Designing a minibinder for a Kitasatospora phosphopantetheine binding protein

The target was a phosphopantetheine binding protein from Kitasatospora, or possibly one domain of it. Its binding site was a largely helical patch rich in leucines, with a serine among them and acidic residues around the edge.

Target sequence: MTDQELLDLLHQGLHKVTPRTFPPLAKDDSVLALGVDSLELLELVSWAEEQTGRRVPDATLLGVETVGDLCAALGTVPEHAVRP

Starting minibinder, 93 residues: SPRERREILREIREEFRPIRAEYDEALREGRAKEALELFFQLLLSLTDDEDLQRELRDIYEEGASQITPANAEKMVFKAEIAMLLAYRRYMAQ

Predicted structure:
């Protein structure tokens, strides 16, 4: 997926996991400055994993500070789909 | 399942709530360093997982040279994520 497609996906996901509305996302936006709490971030990532079929490793997620970091994380190689 | 993991993580977040409240109070009083030390000390008390404890200490030490209110919030956010992910690995699987 392109960066713009990932930005649009994350924008949709924010409206799924929180009742608030958000302006269009930019890669330099701070996740914390958006007002997203720790659980909302995990819910957003979980939703995005389901939409993309991709997997975000826990260590990668821990390093996320910006929306661009989330885009990079969702660009990781998907796993064959079966969970152990 | 993702749904089961979400429910477990919500319960874990409720354990953060009193710790977060004490941190927020100290931060409002201008005691950012004290607030942060208290927050991490209390989080460390919630777990016996040595890998998580090491990760929490690493988060604290990386940011400790620049304790400002903004940096403290980043450190708290990272610590909460680390706690939730560790619990997700343990209990949801």
């Amino acid at each position: 997926m392109t960066d713009q497609e990932l930005l649009d996906l994350l924008h949709q996901g924010l409206h799924k996991v929180t009742p608030r509305t958000f302006p269009p996302l930019a890669k330099d936006d701070s996740v914390l400055a958006l007002g997203v709490d720790s659980l909302e971030l995990l819910e957003l990532v979980s939703w995005a994993e389901e939409q993309t079929g991709r997997r975000v490793p826990d260590a990668t997620l821990l390093g996320v500070e910006t929306v661009g970091d989330l885009c990079a994380a969702l660009g990781t190689v998907p796993e064959h789909a079966v969970r152990p | 399942s993702p749904r089961e993991r979400r429910e477990i993580l919500r319960e874990i977040r409720e354990e953060f709530r009193p710790i977060r409240a004490e941190y927020d109070e100290a931060l409002r009083e201008g005691r950012a360093k004290e607030a942060l030390e208290l927050f991490f000390q209390l989080l460390l008390s919630l777990t016996d997982d040595e890998d998580l404890q090491r990760e929490l200490r690493d988060i604290y030490e990386e940011g400790a040279s620049q304790i400002t209110p903004a940096n403290a919030e980043k450190m708290v956010f990272k610590a909460e994520i680390a706690m939730l992910l560790a619990y997700r690995r343990y209990m949801a699987q």

All the structures and outcomes here are predictions from a structural model, plausible but never checked by experiment. Each mutant carried one replacement in the binder and was compared with the parent, the best design up to that point.

1. Glu80 to Ile replaced a residue on the binder's fourth helix that hydrogen-bonded to the target's Ser38. The predicted effect was neutral. Ile80 lay against the target's Leu39 and Leu42, and the binder shifted, trading some contacts for others. Gains and losses may have cancelled out.

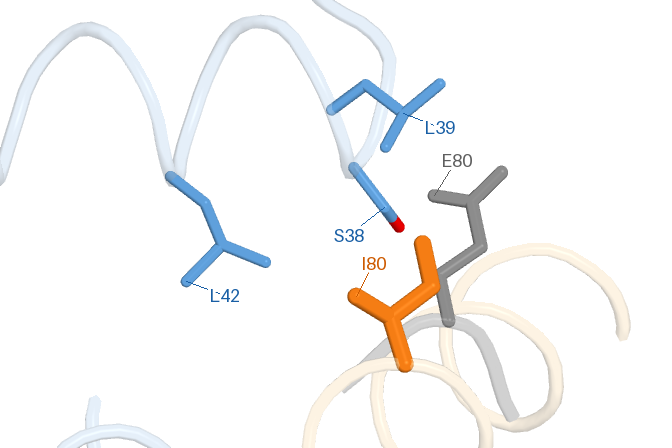
Glu80 to Ile near the target's Ser38, Leu39 and Leu42, with the old binder laid onto the new pose, the old side chain gray, the new one orange and target residues blue. These views use one predicted model apiece and draw its polar contacts as dashes; the description keeps to bonds found in a majority of the models.

2. Phe77 to Tyr added a hydroxyl to a fourth-helix ring that touched the target's Val31, Leu32, Asp37, Ser38 and Leu41. The result was a predicted loss. Tyr77 hydrogen-bonded to the target's Val36 backbone but left Val31, and the binder's Ile81 lost Leu41 and Leu42. The new bond probably did not repay the disturbed packing.

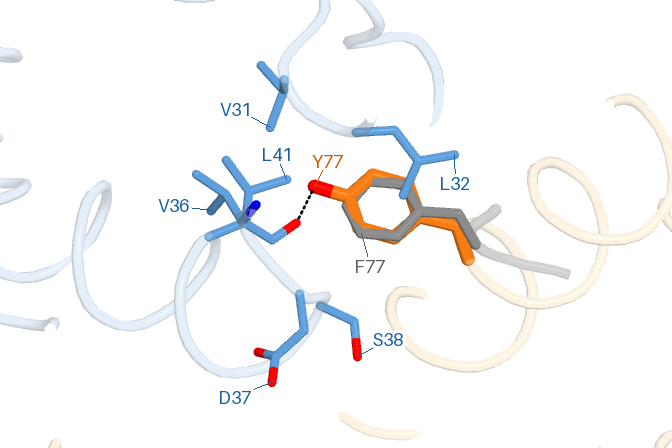
Phe77 to Tyr among the target's Val31, Leu32, Val36, Asp37, Ser38 and Leu41.

3. Leu85 to His changed a fourth-helix residue nestled against the target's Leu42, Asp58 and Leu61. The predicted effect was strongly negative. The mutant could not be placed reliably on the target, perhaps because a polar ring suited the leucine surface poorly.

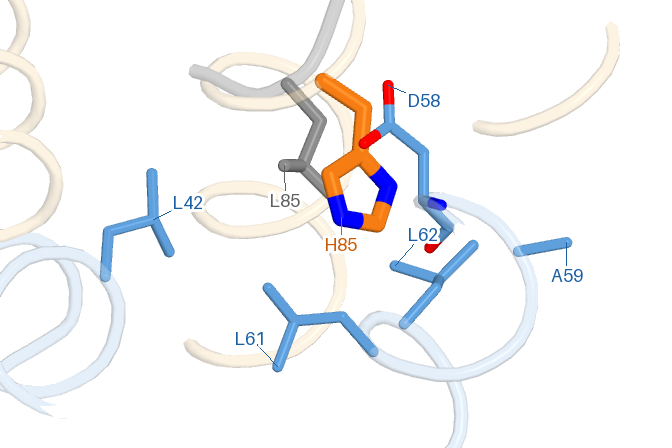
Leu85 to His, laid onto the parent's pose, near the target's Leu42, Asp58, Leu61 and Leu62.

4. Leu84 to Thr shortened the neighbouring side chain, which rested on the target's Ser38, Leu39 and Leu42. A large predicted loss followed. Thr84 still reached both leucines but not Ser38, and likely covered them less well, being smaller and more polar.

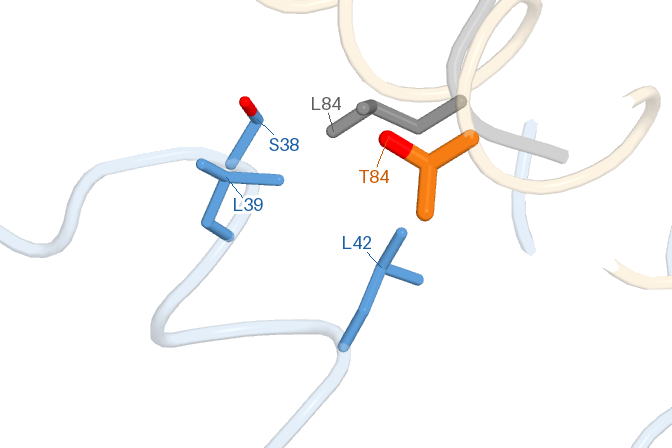
Leu84 to Thr beside the target's Ser38, Leu39 and Leu42.

5. Arg13 to Met altered a first-helix residue that formed a salt bridge with the target's Asp37 and leaned on Leu39. The prediction hardly moved. Met13 touched both residues without a charge, suggesting that the salt bridge had been worth little.

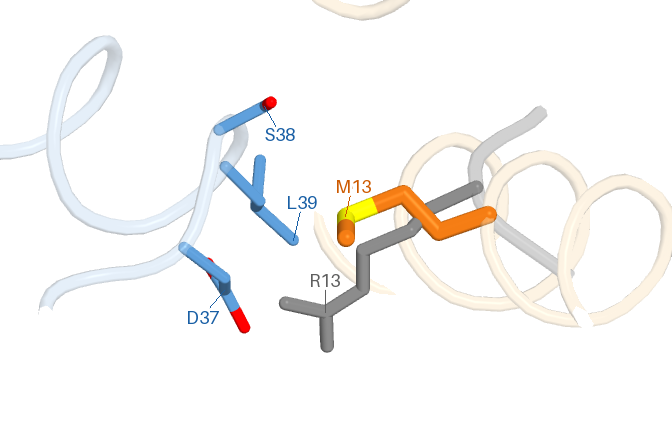
Arg13 to Met near the target's Asp37, Ser38 and Leu39.

6. Leu85 to Glu put an acid where leucine had met the target's Leu42, Asp58 and Leu61. This brought a large predicted loss. No dependable binding pose emerged. A carboxylate is costly to bury among leucines, and Asp58 may also have repelled it.

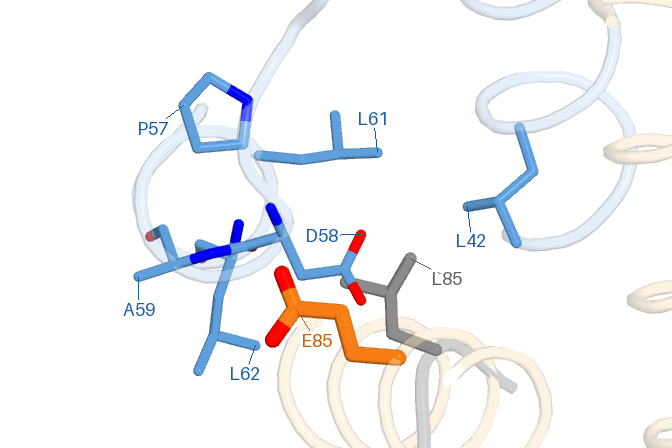
Leu85 to Glu, laid onto the parent's pose, near the target's Leu42, Asp58, Leu61 and Leu62.

7. Leu85 to Gly removed the side chain that touched the target's Leu42, Asp58 and Leu61. The predicted effect was again strongly negative, and the pose uncertain. Glycine can weaken a helix, but all three replacements pointed to a shared cause, the loss of leucine's hydrophobic packing.

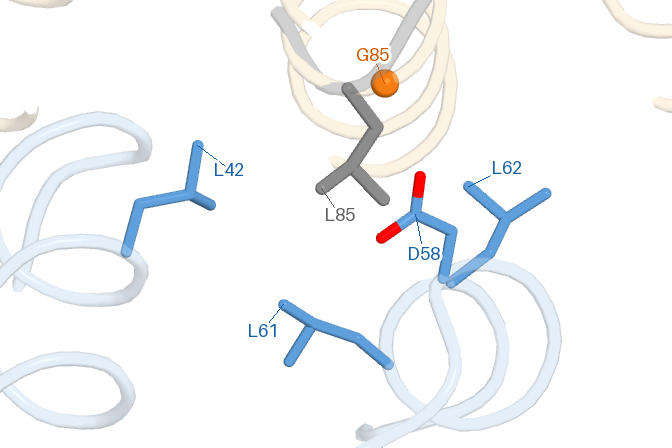
Leu85 to Gly, laid onto the parent's pose, near the target's Leu42, Asp58, Leu61 and Leu62.

8. Arg13 to Ser put a small polar residue in place of the arginine that contacted the target's Asp37 and Leu39. The predicted effect was positive, and this mutant became the parent. Ser13 touched only Leu39, while the binder's Phe77 lost Val31 and its Ile81 lost Leu42. These contacts did not explain the gain, though the salt bridge again looked dispensable.

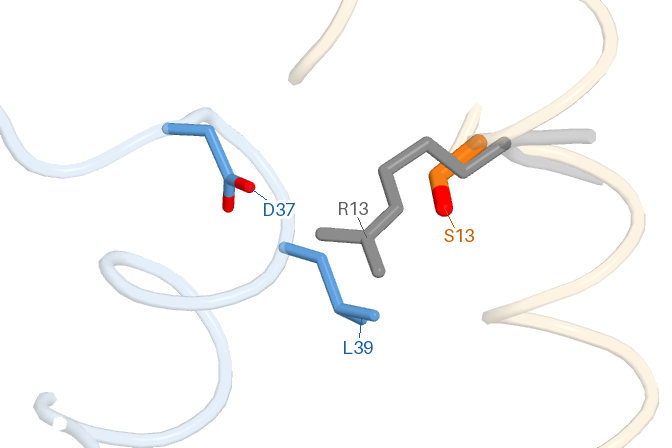
Arg13 to Ser near the target's Asp37 and Leu39.

9. Leu84 to Tyr enlarged a residue that, in this parent, touched the target's Ser38 and Leu39. The predicted loss was large. Tyr84 left both for Leu42, and although the binder's Ile81 regained Leu42, its Arg88 lost a hydrogen bond to the target's Ser46. The ring probably did not fit the space leucine had filled.

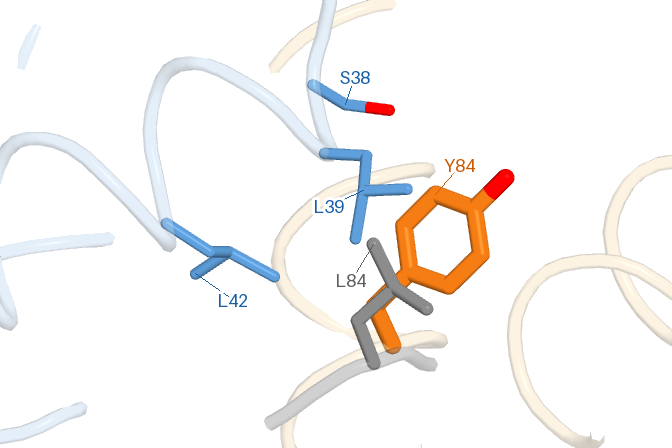
Leu84 to Tyr beside the target's Ser38, Leu39 and Leu42.

10. Glu80 to Gln exchanged the acid hydrogen-bonded to the target's Ser38 for an amide. There was essentially no predicted change. Gln80 only grazed Ser38, so neither the charge nor the bond seemed essential in this parent.

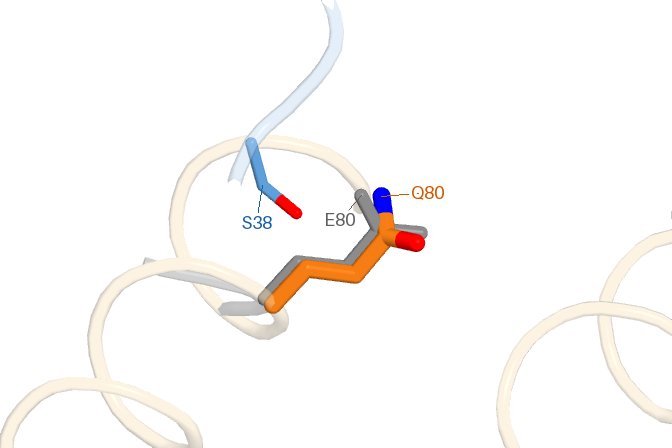
Glu80 to Gln beside the target's Ser38.

11. Arg88 to Lys changed a fourth-helix residue that hydrogen-bonded to the target's Ser46 and paired with Asp58, close to the target's like-charged Arg55. The predicted effect was negative. Lys88 made neither bond, merely brushing Ser46, and the binder's Ser13 left Leu39. Arginine's longer reach and branched tip likely let it hold two partners at once.

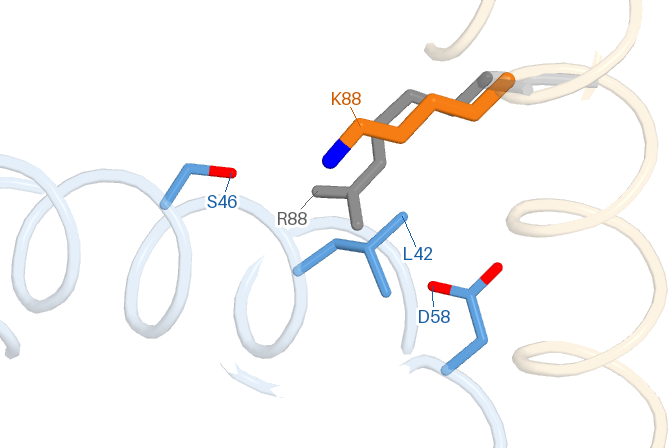
Arg88 to Lys near the target's Leu42, Ser46 and Asp58.

12. Ile81 to Val trimmed one carbon from a fourth-helix residue lying against the target's Ser38, Leu41 and Leu62. This gave a predicted gain, and the mutant became the parent. Val81 kept Ser38 and Leu62 and exchanged Leu41 for Leu42, while the binder's Phe77 regained Val31. The smaller side chain may have let the helix settle more snugly.

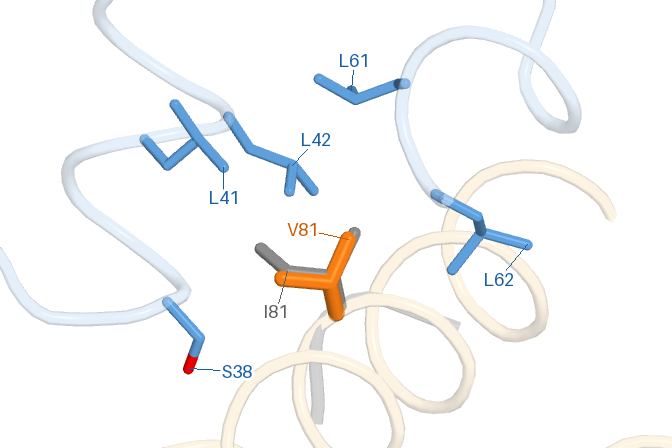
Ile81 to Val among the target's Ser38, Leu41, Leu42, Leu61 and Leu62.

13. Gln41 to Glu added a charge on the binder's second helix, at a position with no lasting target contact. The predicted effect was neutral. Glu41 found no partner either, and was presumably too far away to matter.

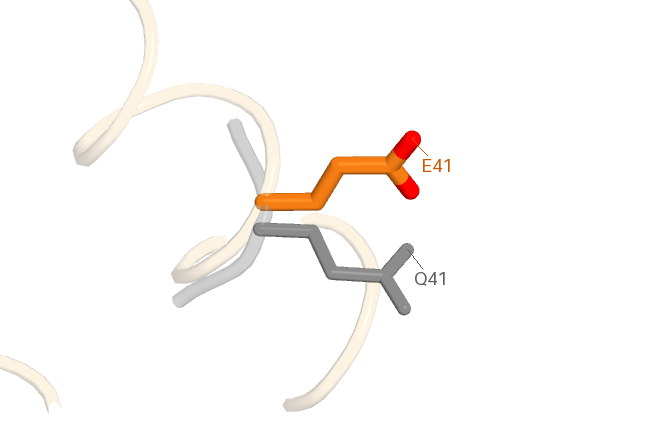
Gln41 to Glu, with no target residue near enough to draw.

14. Arg6 to Leu replaced a first-helix residue that had paired with the target's Glu43 in the starting design but had no consistent contact in this parent. A predicted loss resulted. Leu6 touched Glu43, but the target's Leu39, Val31 and Leu42 slipped from the binder's Ser13, Phe77 and Val81, respectively. Leucine was likely a poor neighbour for an acid.

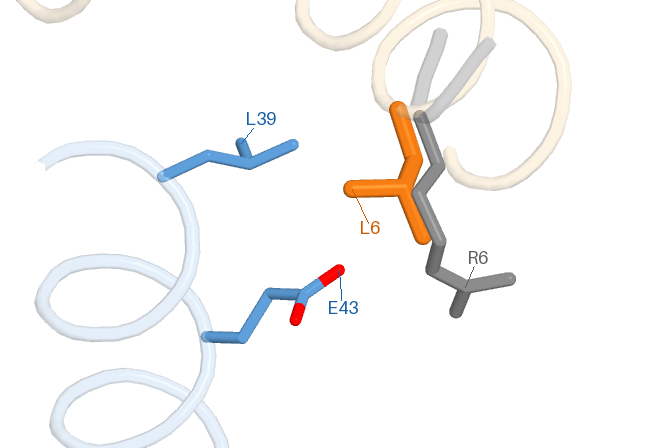
Arg6 to Leu near the target's Leu39 and Glu43.

15. Glu80 to Ile, now alongside the binder's Ser13 and Val81, again replaced the residue hydrogen-bonded to the target's Ser38. The predicted effect was strongly negative. As before, Ile80 met the target's Leu39 and Leu42, and the binder shifted toward Ser46 and Glu49. This time its Phe77 lost Leu32 as well as Val31. The same shift apparently cost more in this parent.

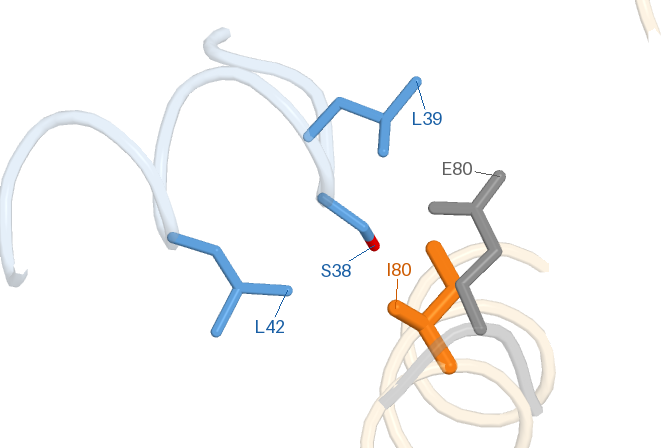
Glu80 to Ile near the target's Ser38, Leu39 and Leu42, with the old binder laid onto the new pose.

16. Ala82 to Lys lengthened a fourth-helix residue touching the target's Leu62. The prediction stayed about level. Lys82 kept that contact, although the binder's Phe77 lost Val31. The position probably had room for the charged tip to reach water.

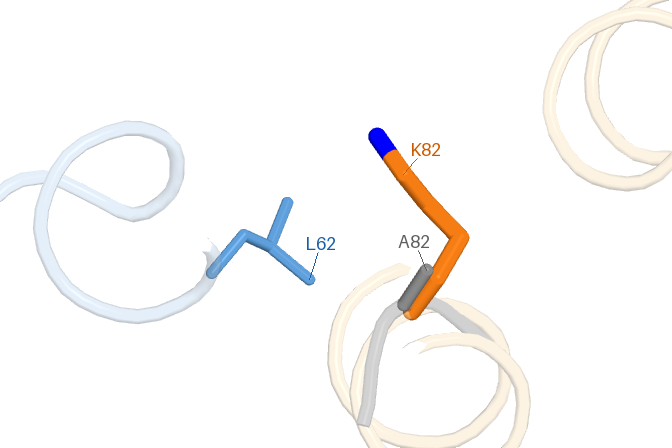
Ala82 to Lys beside the target's Leu62.

17. Glu55 to Asp shortened an acid on the binder's third helix that only skimmed the target's Leu62. The predicted loss was large. Asp55 skimmed it too, while the binder's Phe77 lost Val31 and its Lys78 lost Leu62. Such small changes did not account for the size of the loss.

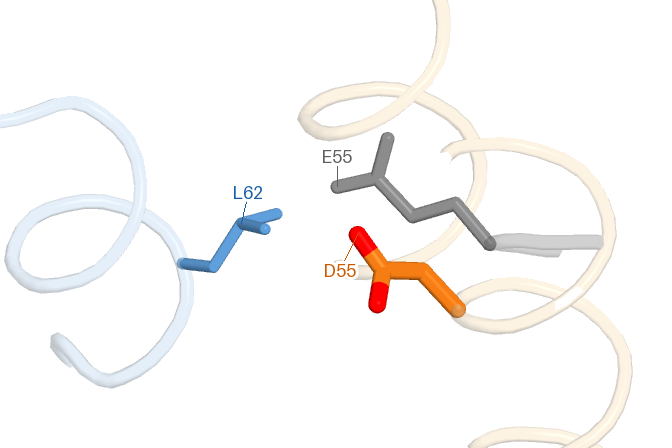
Glu55 to Asp near the target's Leu62.

18. Phe77 to Pro removed the aromatic ring lying against the target's Val31, Leu32, Asp37, Ser38 and Leu41. The predicted effect was negative. Pro77 reached only Leu32, and the binder shifted toward the target's Glu49 and Glu50. Proline likely could not fill the ring's place, and may have strained the helix.

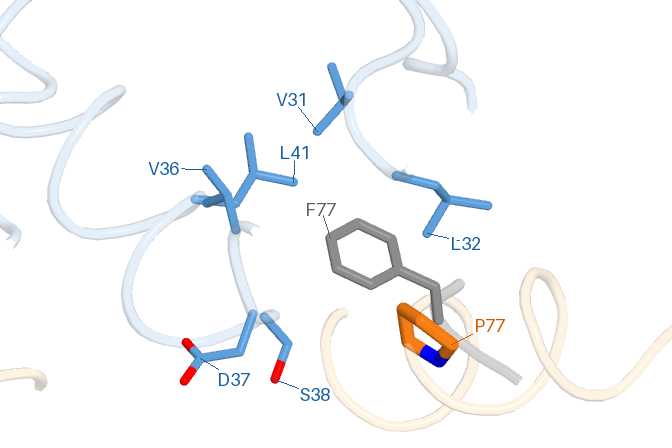
Phe77 to Pro among the target's Val31, Leu32, Val36, Asp37, Ser38 and Leu41.

19. Leu84 to His introduced a polar ring where leucine rested on the target's Ser38, Leu39 and Leu42. It produced a large predicted loss. His84 touched both leucines and hydrogen-bonded to Ser38. The binder's Lys78 swapped Leu62 for a salt bridge with Glu65, and its Ser13 and Phe77 each lost a contact. As with threonine and tyrosine, leucine's shape and nonpolar character were probably missed.

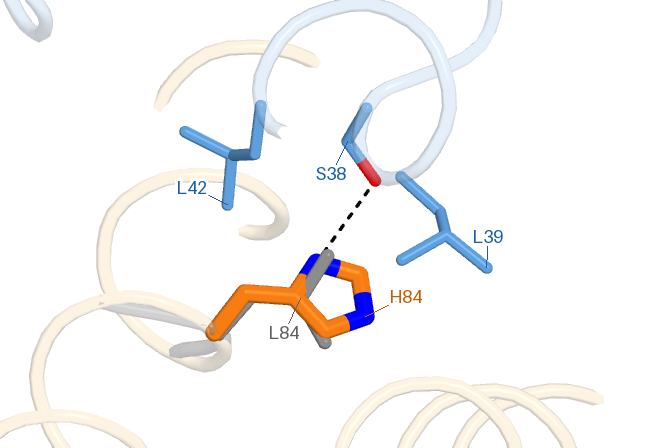
Leu84 to His beside the target's Ser38, Leu39 and Leu42.

The best design was mutant 12, which combined Arg13 to Ser with Ile81 to Val. It represented a large predicted gain over the start, and its interface was modelled with confidence.

Final sequence: SPRERREILREISEEFRPIRAEYDEALREGRAKEALELFFQLLLSLTDDEDLQRELRDIYEEGASQITPANAEKMVFKAEVAMLLAYRRYMAQ

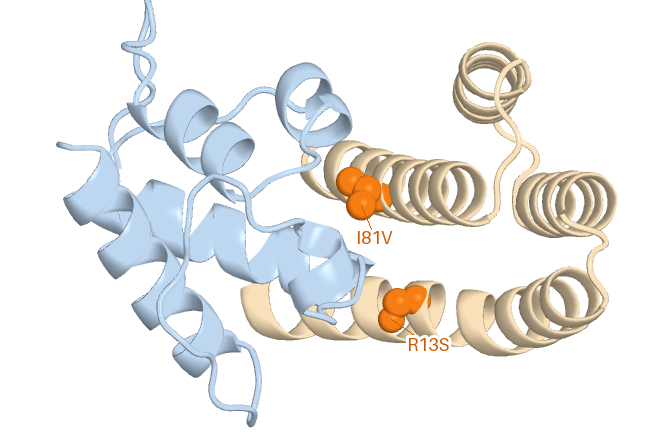
The final complex, with the target pale blue, the binder pale orange and the side chains that differ from the start as orange spheres.

For this target, the predictions favored one helix laying a nonpolar stripe across the leucine patch. On the binder, that meant phenylalanine at 77 against the target's Val31, Leu32 and Leu41, a compact valine at 81, and leucines at 84 and 85 covering the target's Leu39, Leu42, Leu61 and Leu62. Polar residues supported the stripe: the binder's Glu80 met Ser38, its Arg88 held Ser46 and Asp58, and its Arg89, never varied, also paired with Asp58. At binder position 13, a small serine was preferred to an arginine paired with the target's Asp37.

The predictions argued most consistently against polar, aromatic or undersized replacements at binder positions 84 and 85. They also disfavored tyrosine or proline at 77, lysine at 88, leucine at 6, aspartate at 55 and, with Ser13 and Val81 present, isoleucine at 80. Throughout, a good nonpolar fit appeared to count for more than an added hydrogen bond.